The target was an excisionase-family DNA binding domain protein from Bacillota, with this sequence: MSTTLSSKDAYSLMLKDYPDVMNIDQMCEILGVSTKTGYKLLKNGDVTYIKIGRTYRIPKAHIISYLRVGNEQPSI

The starting design was a nanobody (VHH): QVQLVESVGGLVQPGDSLRLSCAASGPVNSNFPAAWFRQVPGKEREFVSHITWRGRTNYADSVEGRFTISRDSAKRTVYLQMNTLAPEDTAAYYCAALDPIKEAGDRPRFYISWGQGTLVTVSS

The two are predicted to dock like this:
């Protein structure tokens, strides 16, 4: 279903070619952050993930939800 | 606060090429993730292309093979090379950048910053 363009819609479109479950490198690439910052986001619970052994499994939907929470514009 | 300044668009003929640029200023990483969107009046803003931090590119099906997104990290500028333009490509083109801002203590927050838009008209 298409709606007016918003930060939510933009993020979904930008990620359409990414798999539904990603590793930390893919998440960091999408967010434009270092791996150190990426691990911090996971540790702090900002992006919910599943860890199986040494492997992080991060649902795309969780990355999109994180981006939506942070899409308020700052006051100028 | 990141600011995005788009190049002037233009009026071109079908089959022509045009290159748009989008320069970022402010506290932005030189490899900032960026995208191009376009909008025809009365329609929704449509995704065109996206470039990631590491340079991976993605395209809408309607432009793949004709448009190329690229980045000059030294100039903090993103480009959209549009080849084989058709009347259907007529739209206002907007660049967008993912803008990391720290507002709640040390936790990063991310916003999409938008350029003002630039009109590209392909005559029919």
């Amino acid at each position: 279903m298409s709606t007016t363009l918003s930060s939510k819609d933009a993020y979904s479109l930008m990620l359409k070619d990414y798999p539904d479950v990603m590793n930390i490198d893919q998440m960091c690439e999408i967010l434009g952050v270092s791996t150190k910052t990426g691990y911090k986001l996971l540790k702090n619970g900002d992006v919910t993930y599943i860890k199986i052994g040494r492997t992080y499994r991060i649902p795309k939907a969780h990355i999109i939800s994180y981006l939506r929470v942070g899409n308020e514009q700052p006051s100028i | 606060q990141v600011q995005l300044v788009e190049s002037v668009g233009g009026l071109v003929q079908p089959g022509d090429s045009l290159r748009l640029s989008c320069a970022a200023s402010g506290p932005v990483n030189s490899n900032f993730p960026a995208a191009w969107f376009r909008q025809v009046p009365g329609k929704e803003r449509e995704f065109v292309s996206h470039i990631t931090w590491r340079g991976r590119t993605n395209y809408a099906d309607s432009v793949e093979g004709r448009f190329t997104i690229s980045r000059d990290s030294a100039k903090r500028t993103v480009y959209l090379q549009m080849n084989t333009l058709a009347p259907e490509d007529t739209a206002a083109y907007y660049c967008a950048a993912l803008d990391p801002i720290k507002e709640a203590g040390d936790r990063p927050r991310f916003y999409i910053s938008w350029g003002q838009g630039t009109l590209v008209t392909v005559s029919s």

At the outset, the nanobody could not be placed on the target with confidence. All structures and binding effects described here were computed, not measured. Residues are numbered sequentially along each chain, rather than by an antibody scheme. Each candidate was built on, and compared with, the best design so far, called the baseline.

## Candidate 1: F110W

F110W, in CDR3, left predicted binding about the same and was not kept. The binder's position remained uncertain with either aromatic side chain, so no contacts could be compared.

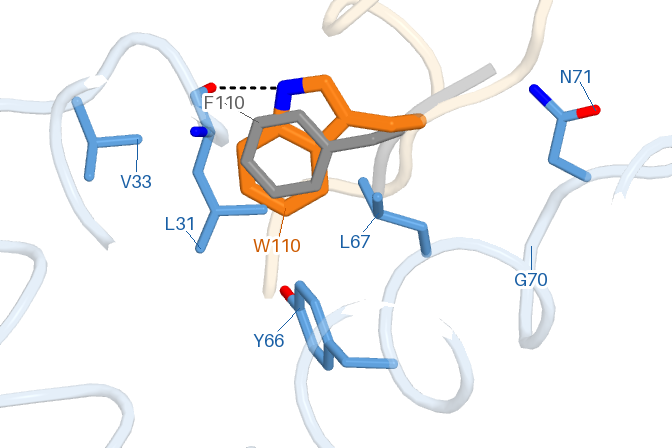
F110W is shown with target L31, V33, Y66 and L67, with the old side chain gray, the new one orange and target residues blue. In every panel, a dashed line is a polar contact in that particular model; the text goes by what most predictions agree on, which may be fewer bonds.

## Candidate 2: I101T

I101T, also in CDR3, was predicted to be harmless but brought no gain. Trading a hydrophobic side chain for a small polar one left the complex unresolved, and the starting design remained the baseline.

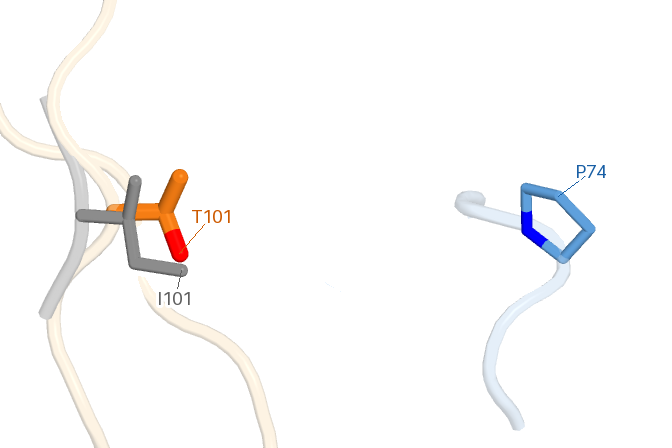
I101T is shown with target P74.

## Candidate 3: I112L

I112L was predicted to improve binding and became the baseline. The binder now settled into a defined position, where this CDR3 leucine lay against target Y11 and M14 and its backbone hydrogen-bonded to target N71. Leucine branches one carbon farther from the backbone than isoleucine, which may have suited this hydrophobic helix surface.

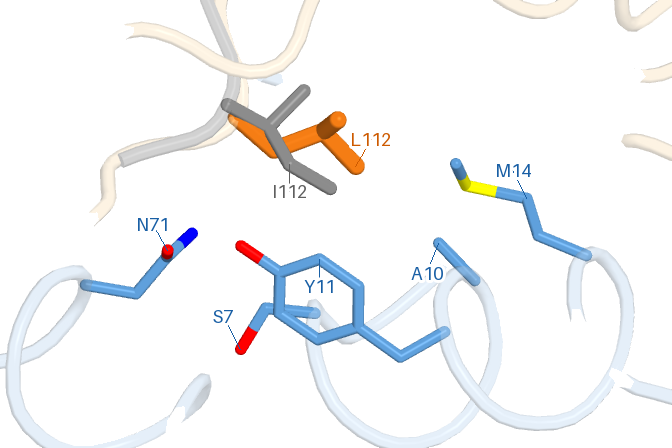
I112L is shown with target Y11, M14 and N71.

## Candidate 4: P108I

With P108I in CDR3, predicted binding was stronger, and the edit was kept. Isoleucine preserved the backbone hydrogen bond to target Y66 but lost proline's contact with target L41. Elsewhere, binder P33 met target G32, while binder R56 left target E29. Removing proline's constraint may have let the loop settle better, though the contacts gave no clear explanation.

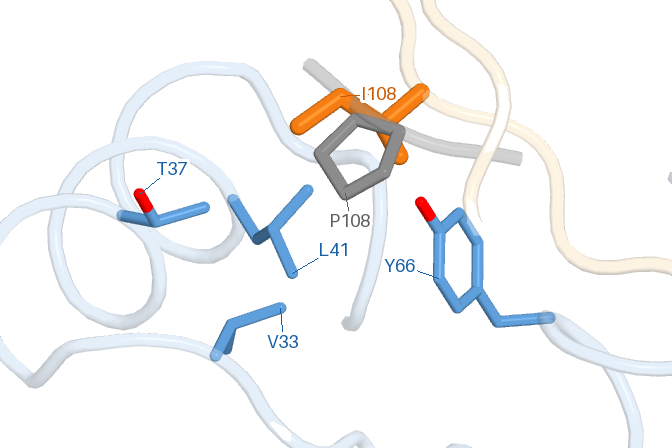
P108I is shown with target L41 and Y66.

## Candidate 5: L112F

L112F was predicted to impair binding severely and was discarded. Phenylalanine still touched target Y11 and M14, but the backbone hydrogen bond to target N71 disappeared, and binder R109 lost target V69 and G70. The larger ring probably disturbed how CDR3 was seated.

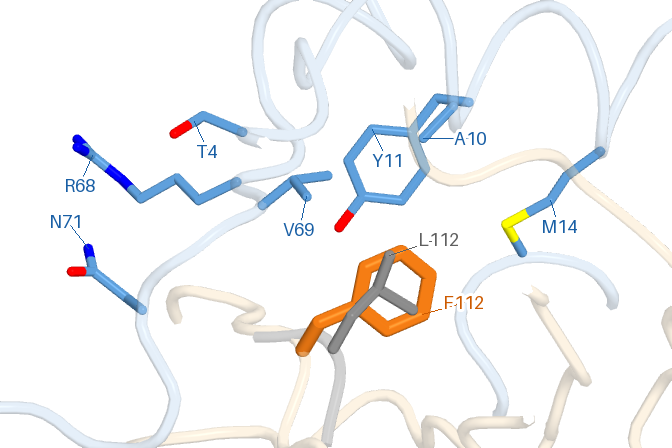
L112F is shown with target Y11, M14, V69 and N71.

## Candidate 6: N58D/L98F/F110L

N58D/L98F/F110L underperformed by a wide margin in silico and was dropped. In CDR2, N58 had hydrogen-bonded to the backbone of target M14, whereas aspartate put a negative charge near target D17. In CDR3, F98 kept target Y11 and reached M14 but lost L31 and L67, while L110 kept target L31 and L67 but lost V33 and Y66. Charge repulsion and poorer hydrophobic fit were both plausible causes, and no single edit could be blamed.

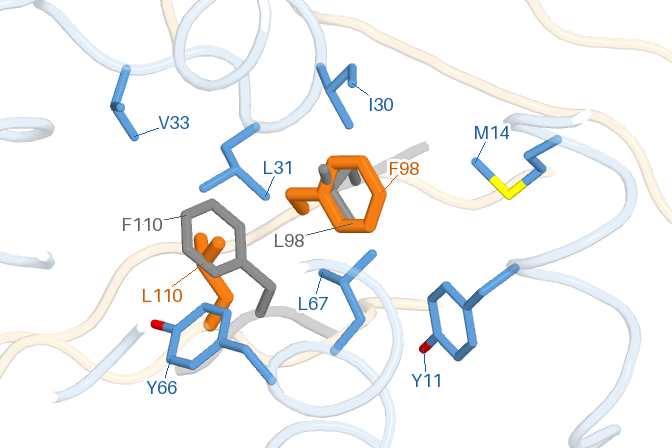
F110L and L98F are shown with target Y11, M14, L31, V33, Y66 and L67.

## Candidate 7: D106L

D106L made little difference to predicted binding, so the baseline stood. This CDR3 aspartate had only grazed target N44, and leucine found no lasting partner. Binder W114 also lost target L5. Position 106 seemed too peripheral for added hydrophobicity to help.

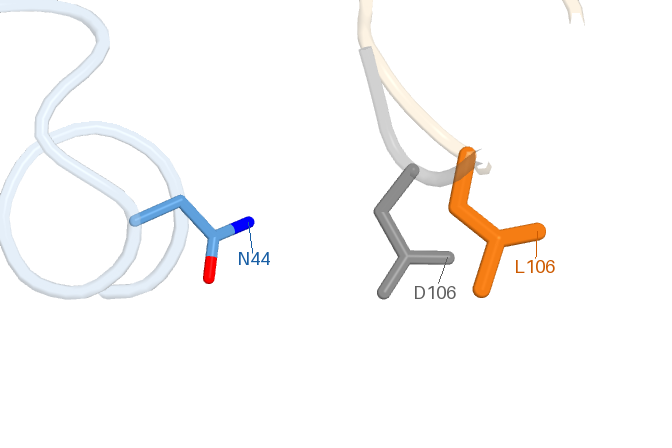
D106L is shown with target N44.

## Candidate 8: F110M

Predicted binding was weaker with F110M, which was set aside. F110 had rested among target L31, V33, Y66 and L67, and methionine reached all but V33. A flexible chain probably filled this hydrophobic patch less well than a broad, rigid ring.

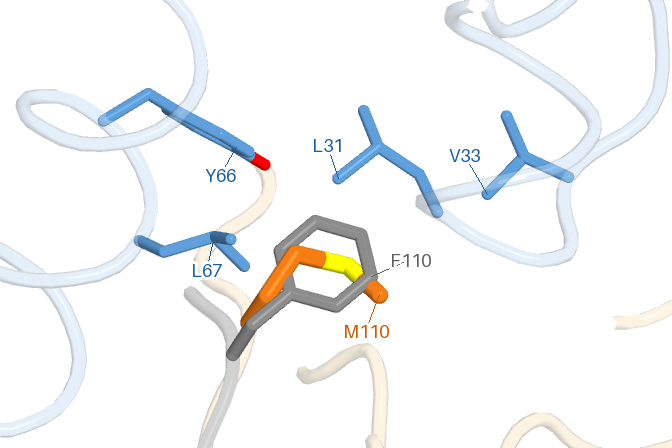
F110M is shown with target L31, V33, Y66 and L67.

## Candidate 9: Y111Q

Y111Q, in CDR3, was predicted to boost binding and was carried forward. Tyrosine had leaned on target G70, while glutamine only brushed target Y11, V69, G70 and N71. In the binder's framework, Q39 and R45 gained hydrogen bonds to the backbones of target T3 and P74, respectively, and E44 met target L5. Binder R109 lost target V69 and G70, and binder W114 lost target L5. The smaller side chain may have allowed the target's two ends to settle against the framework.

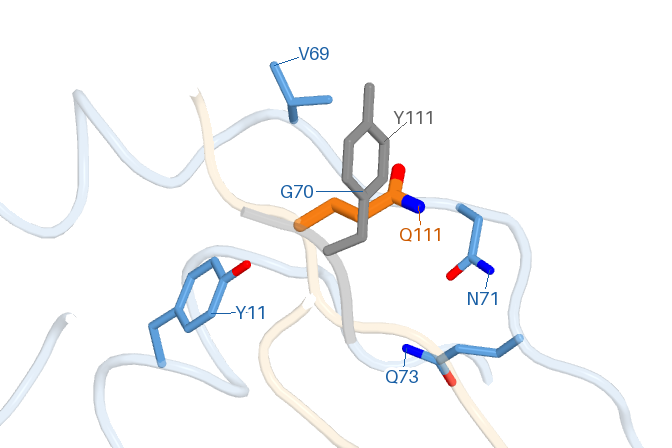
Y111Q is shown with target Y11, V69, G70 and N71.

## Candidate 10: F110H

F110H was predicted to diminish binding and was not kept. Histidine lost target V33 but still touched L31, Y66 and L67, adding hydrogen bonds to Y66 and the L31 backbone. The binder shifted, gaining contacts that included a salt bridge from its D61 to target K16, but losing the new framework contacts with target T3, L5 and P74. The extra polar bonds apparently did not compensate for a smaller, less hydrophobic ring.

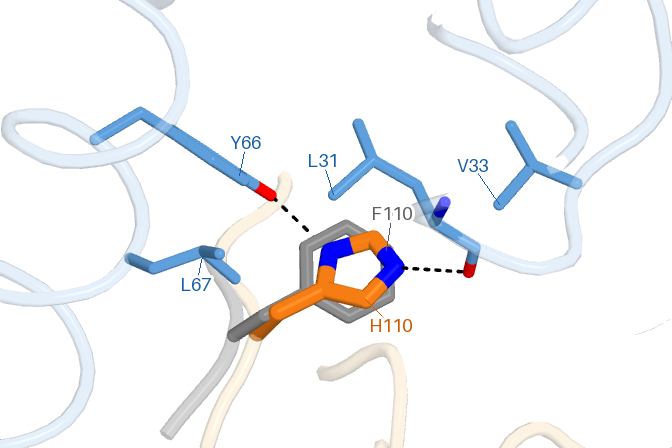
F110H is shown with target L31, V33, Y66 and L67.

## Candidate 11: W53S

W53S, in CDR2, outperformed the baseline in silico and replaced it. Tryptophan had lain against target G32 and V33, whereas serine hydrogen-bonded to the backbone of target E29. Binder N29, in CDR1, also gained a hydrogen bond to the backbone of target G32. Shedding bulk probably let both loops approach the exposed backbone at this helix end.

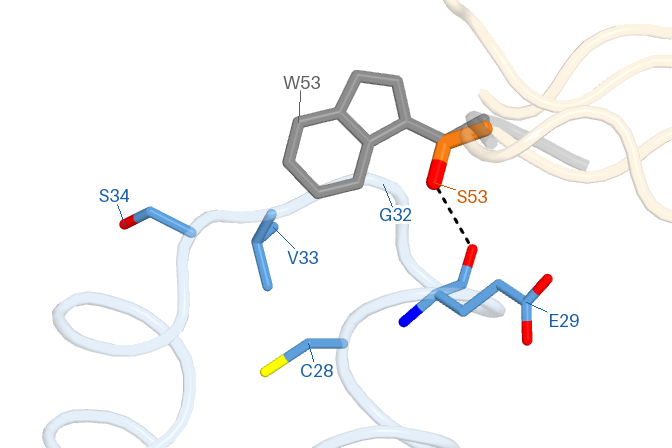
W53S is shown with target E29, G32 and V33.

## Candidate 12: T52S/R54K/I101Y

T52S/R54K/I101Y was predicted to be helpful, and all three edits were kept. In CDR2, S52 retained threonine's hydrogen bond and packing with target E29 but lost Y18. K54 stayed against target E29 without arginine's hydrogen bond to the target D25 backbone. In CDR3, I101 had lacked a stable partner, whereas tyrosine rested on target N71 and hydrogen-bonded to its side chain and backbone.

Binder S53 added a backbone-to-backbone bond with target E29, and binder R56 and N58 engaged target D17. Binder R45 lost its bond to target P74, and binder E44 left both target L5 and the like-charged D9. The gain could not be assigned to any one edit.

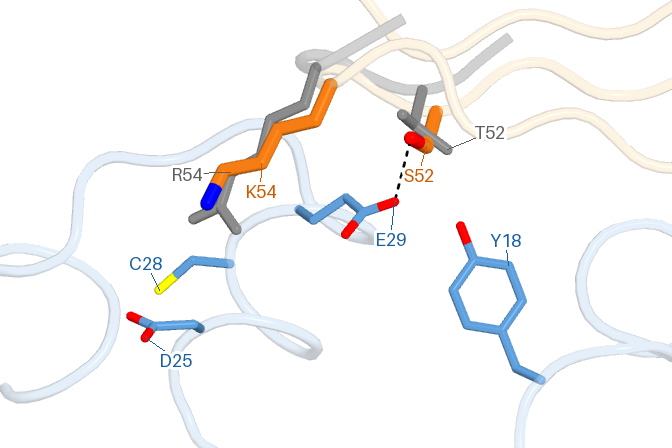
T52S and R54K are shown with target Y18, D25 and E29.

## Candidate 13: Y59L/L98R/F110V

Predicted binding was far weaker with Y59L/L98R/F110V, and the baseline was retained. The binder could no longer be placed reliably. Before the edits, the backbone of Y59 in CDR2 had bonded to target K16, L98 had sat against target Y11, L31 and L67, and F110 had covered the adjoining patch. Burying a charge at 98 and shrinking 110 could each have been costly, but their effects were not separated.

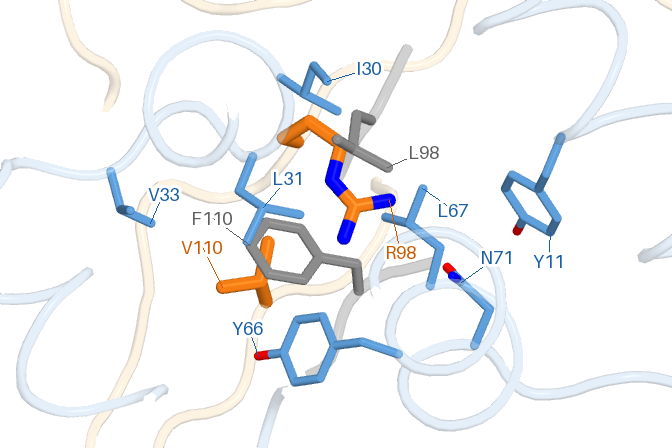
F110V and L98R are shown with target Y11, L31, V33, Y66 and L67.

## Candidate 14: F110Y

F110Y performed about as well as the baseline in silico and was not adopted. Tyrosine kept target L31, Y66 and L67, lost V33 and hydrogen-bonded to the L31 backbone. Methionine and histidine had also lost V33, so that loss alone seemed not to explain their weaker predictions. Keeping a six-membered aromatic ring probably mattered more.

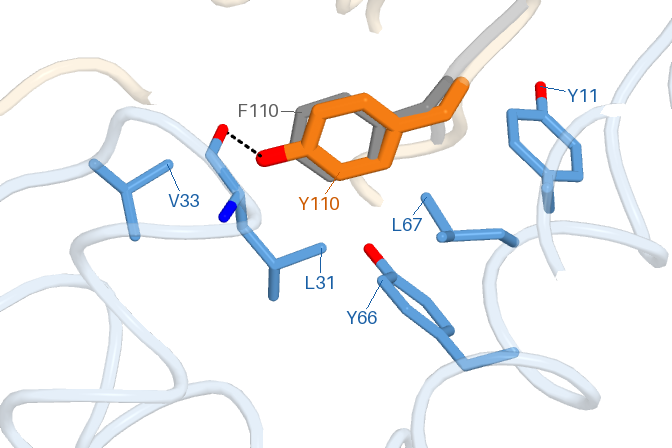
F110Y is shown with target L31, V33, Y66 and L67.

## Candidate 15: S52G

S52G was predicted to be neutral, and serine stayed. Glycine gave up the hydrogen bond to target E29 and only skimmed target Y18 and E29. However, the backbones of binder K54, G55 and R56 now bonded to that glutamate, which may have offset the loss.

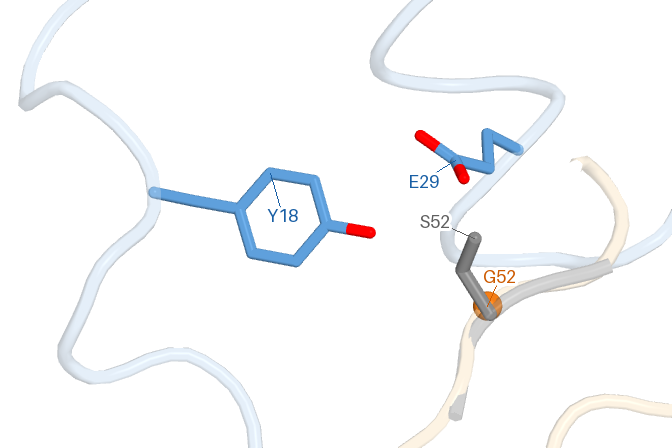
S52G is shown with target Y18 and E29.

## Candidate 16: K54H

With K54H, predicted binding was essentially unchanged, as was the baseline. Histidine lay against target E29 as lysine had, although binder S53 lost its backbone-to-backbone bond to that residue. A full positive charge appeared unnecessary at 54.

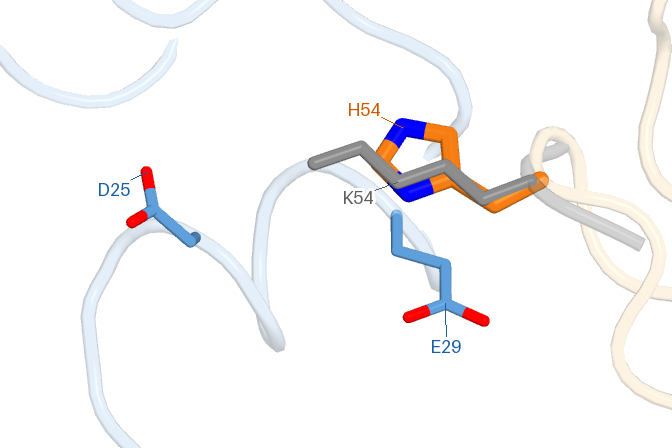
K54H is shown with target D25 and E29.

## Candidate 17: S53A/K54Y/R56Y

S53A/K54Y/R56Y was predicted to be harmful and was dropped. A53 lost serine's hydrogen bonds to target E29, keeping only glancing contact with it and G32. Y54 still touched target E29, and Y56 kept target Y18 but lost arginine's bond to the D17 backbone. Binder L112 also left target S7. Together, the edits probably stripped too much polar bonding from CDR2 where it faced an acidic surface.

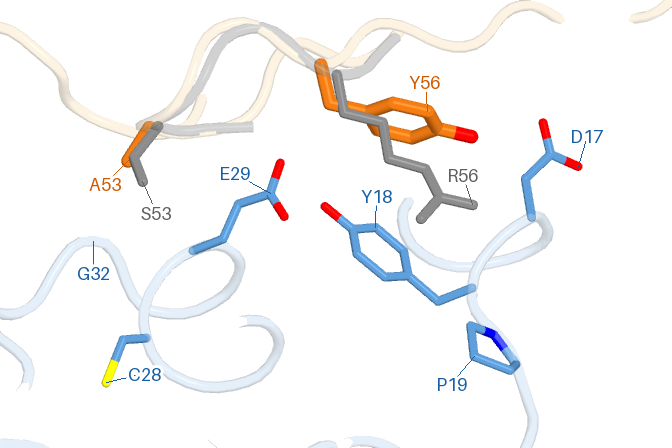
R56Y and S53A are shown with target D17, Y18, E29 and G32.

## Candidate 18: S52D/Y59T/L112F

S52D/Y59T/L112F underperformed in silico and was not kept. D52 hydrogen-bonded to target Y18 instead of E29 and brought a like charge close to that glutamate. T59 lost the backbone bond to target K16. F112 kept target S7, Y11 and M14, added A10, and formed backbone bonds with target N71 and Q73, as did binder F110 and W114, respectively. Repulsion at 52 may have outweighed these gains, but L112F alone had also been unfavorable, so the cause remained open.

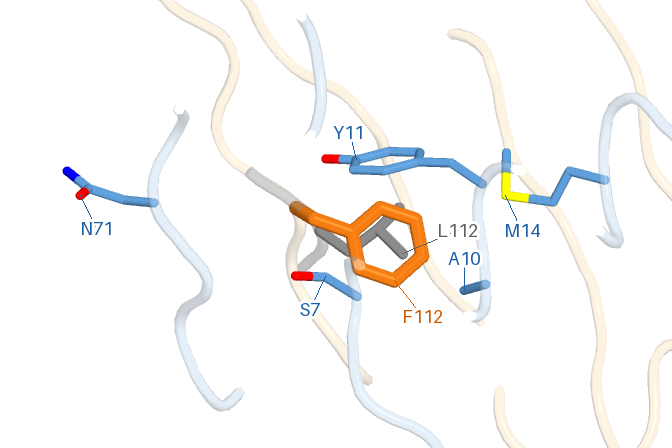
L112F is shown with target S7, A10, Y11, M14 and N71.

## Candidate 19: N58S

N58S had no appreciable effect on predicted binding and was not carried forward. Serine stayed against target D17 but lost the hydrogen bond to the target M14 backbone, while binder R109 gained contact with target Y66. That bond seemed dispensable with a small neutral replacement.

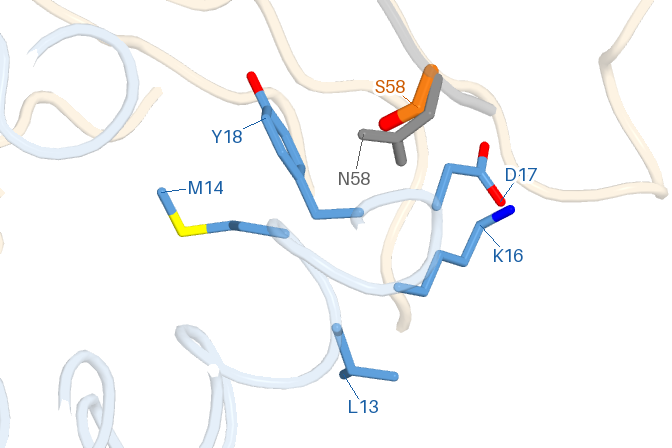
N58S is shown with target M14 and D17.

## The final design

Candidate 12 was the best overall, carrying T52S/W53S/R54K/I101Y/P108I/Y111Q/I112L. Its interface was modelled with confidence, and its predicted binding was far stronger than that of the start.

Final sequence: QVQLVESVGGLVQPGDSLRLSCAASGPVNSNFPAAWFRQVPGKEREFVSHISSKGRTNYADSVEGRFTISRDSAKRTVYLQMNTLAPEDTAAYYCAALDPYKEAGDRIRFQLSWGQGTLVTVSS

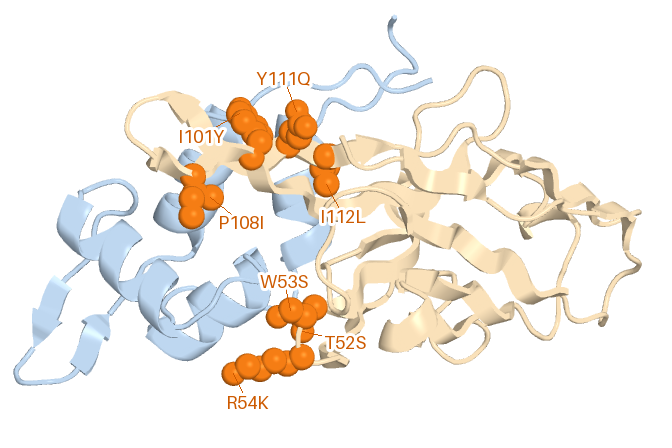
The final complex is shown with the target pale blue, the binder pale orange and side chains that differ from the start as orange spheres.

## What the predictions favored

The predictions favored a hydrophobic core built from CDR3: leucine at 98 against target Y11, L31 and L67, phenylalanine or tyrosine at 110 against target L31, Y66 and L67, and leucine at 112 against target Y11 and M14. Binder A35, F37, F47 and H50 also surrounded target M14.

Polar contacts bordered this core. In the final model, binder Q111 and Y101 hydrogen-bonded to target N71, binder R109 formed a salt bridge with target D46, and the backbone of I108, preferred over proline, bonded to target Y66. Facing target E29, CDR2 did best with serine or glycine at 52 and serine at 53, while 54 accepted lysine or histidine. Near target D17, the favored residues were arginine at 56 and asparagine or serine at 58.

The predictions argued against methionine or histidine at 110, phenylalanine at 112, tyrosine at 111 and tryptophan at 53. Less certainly, because they were tried only in combinations, they disfavored aspartate at 52 or 58, arginine or phenylalanine at 98, leucine or valine at 110, and replacing Y59.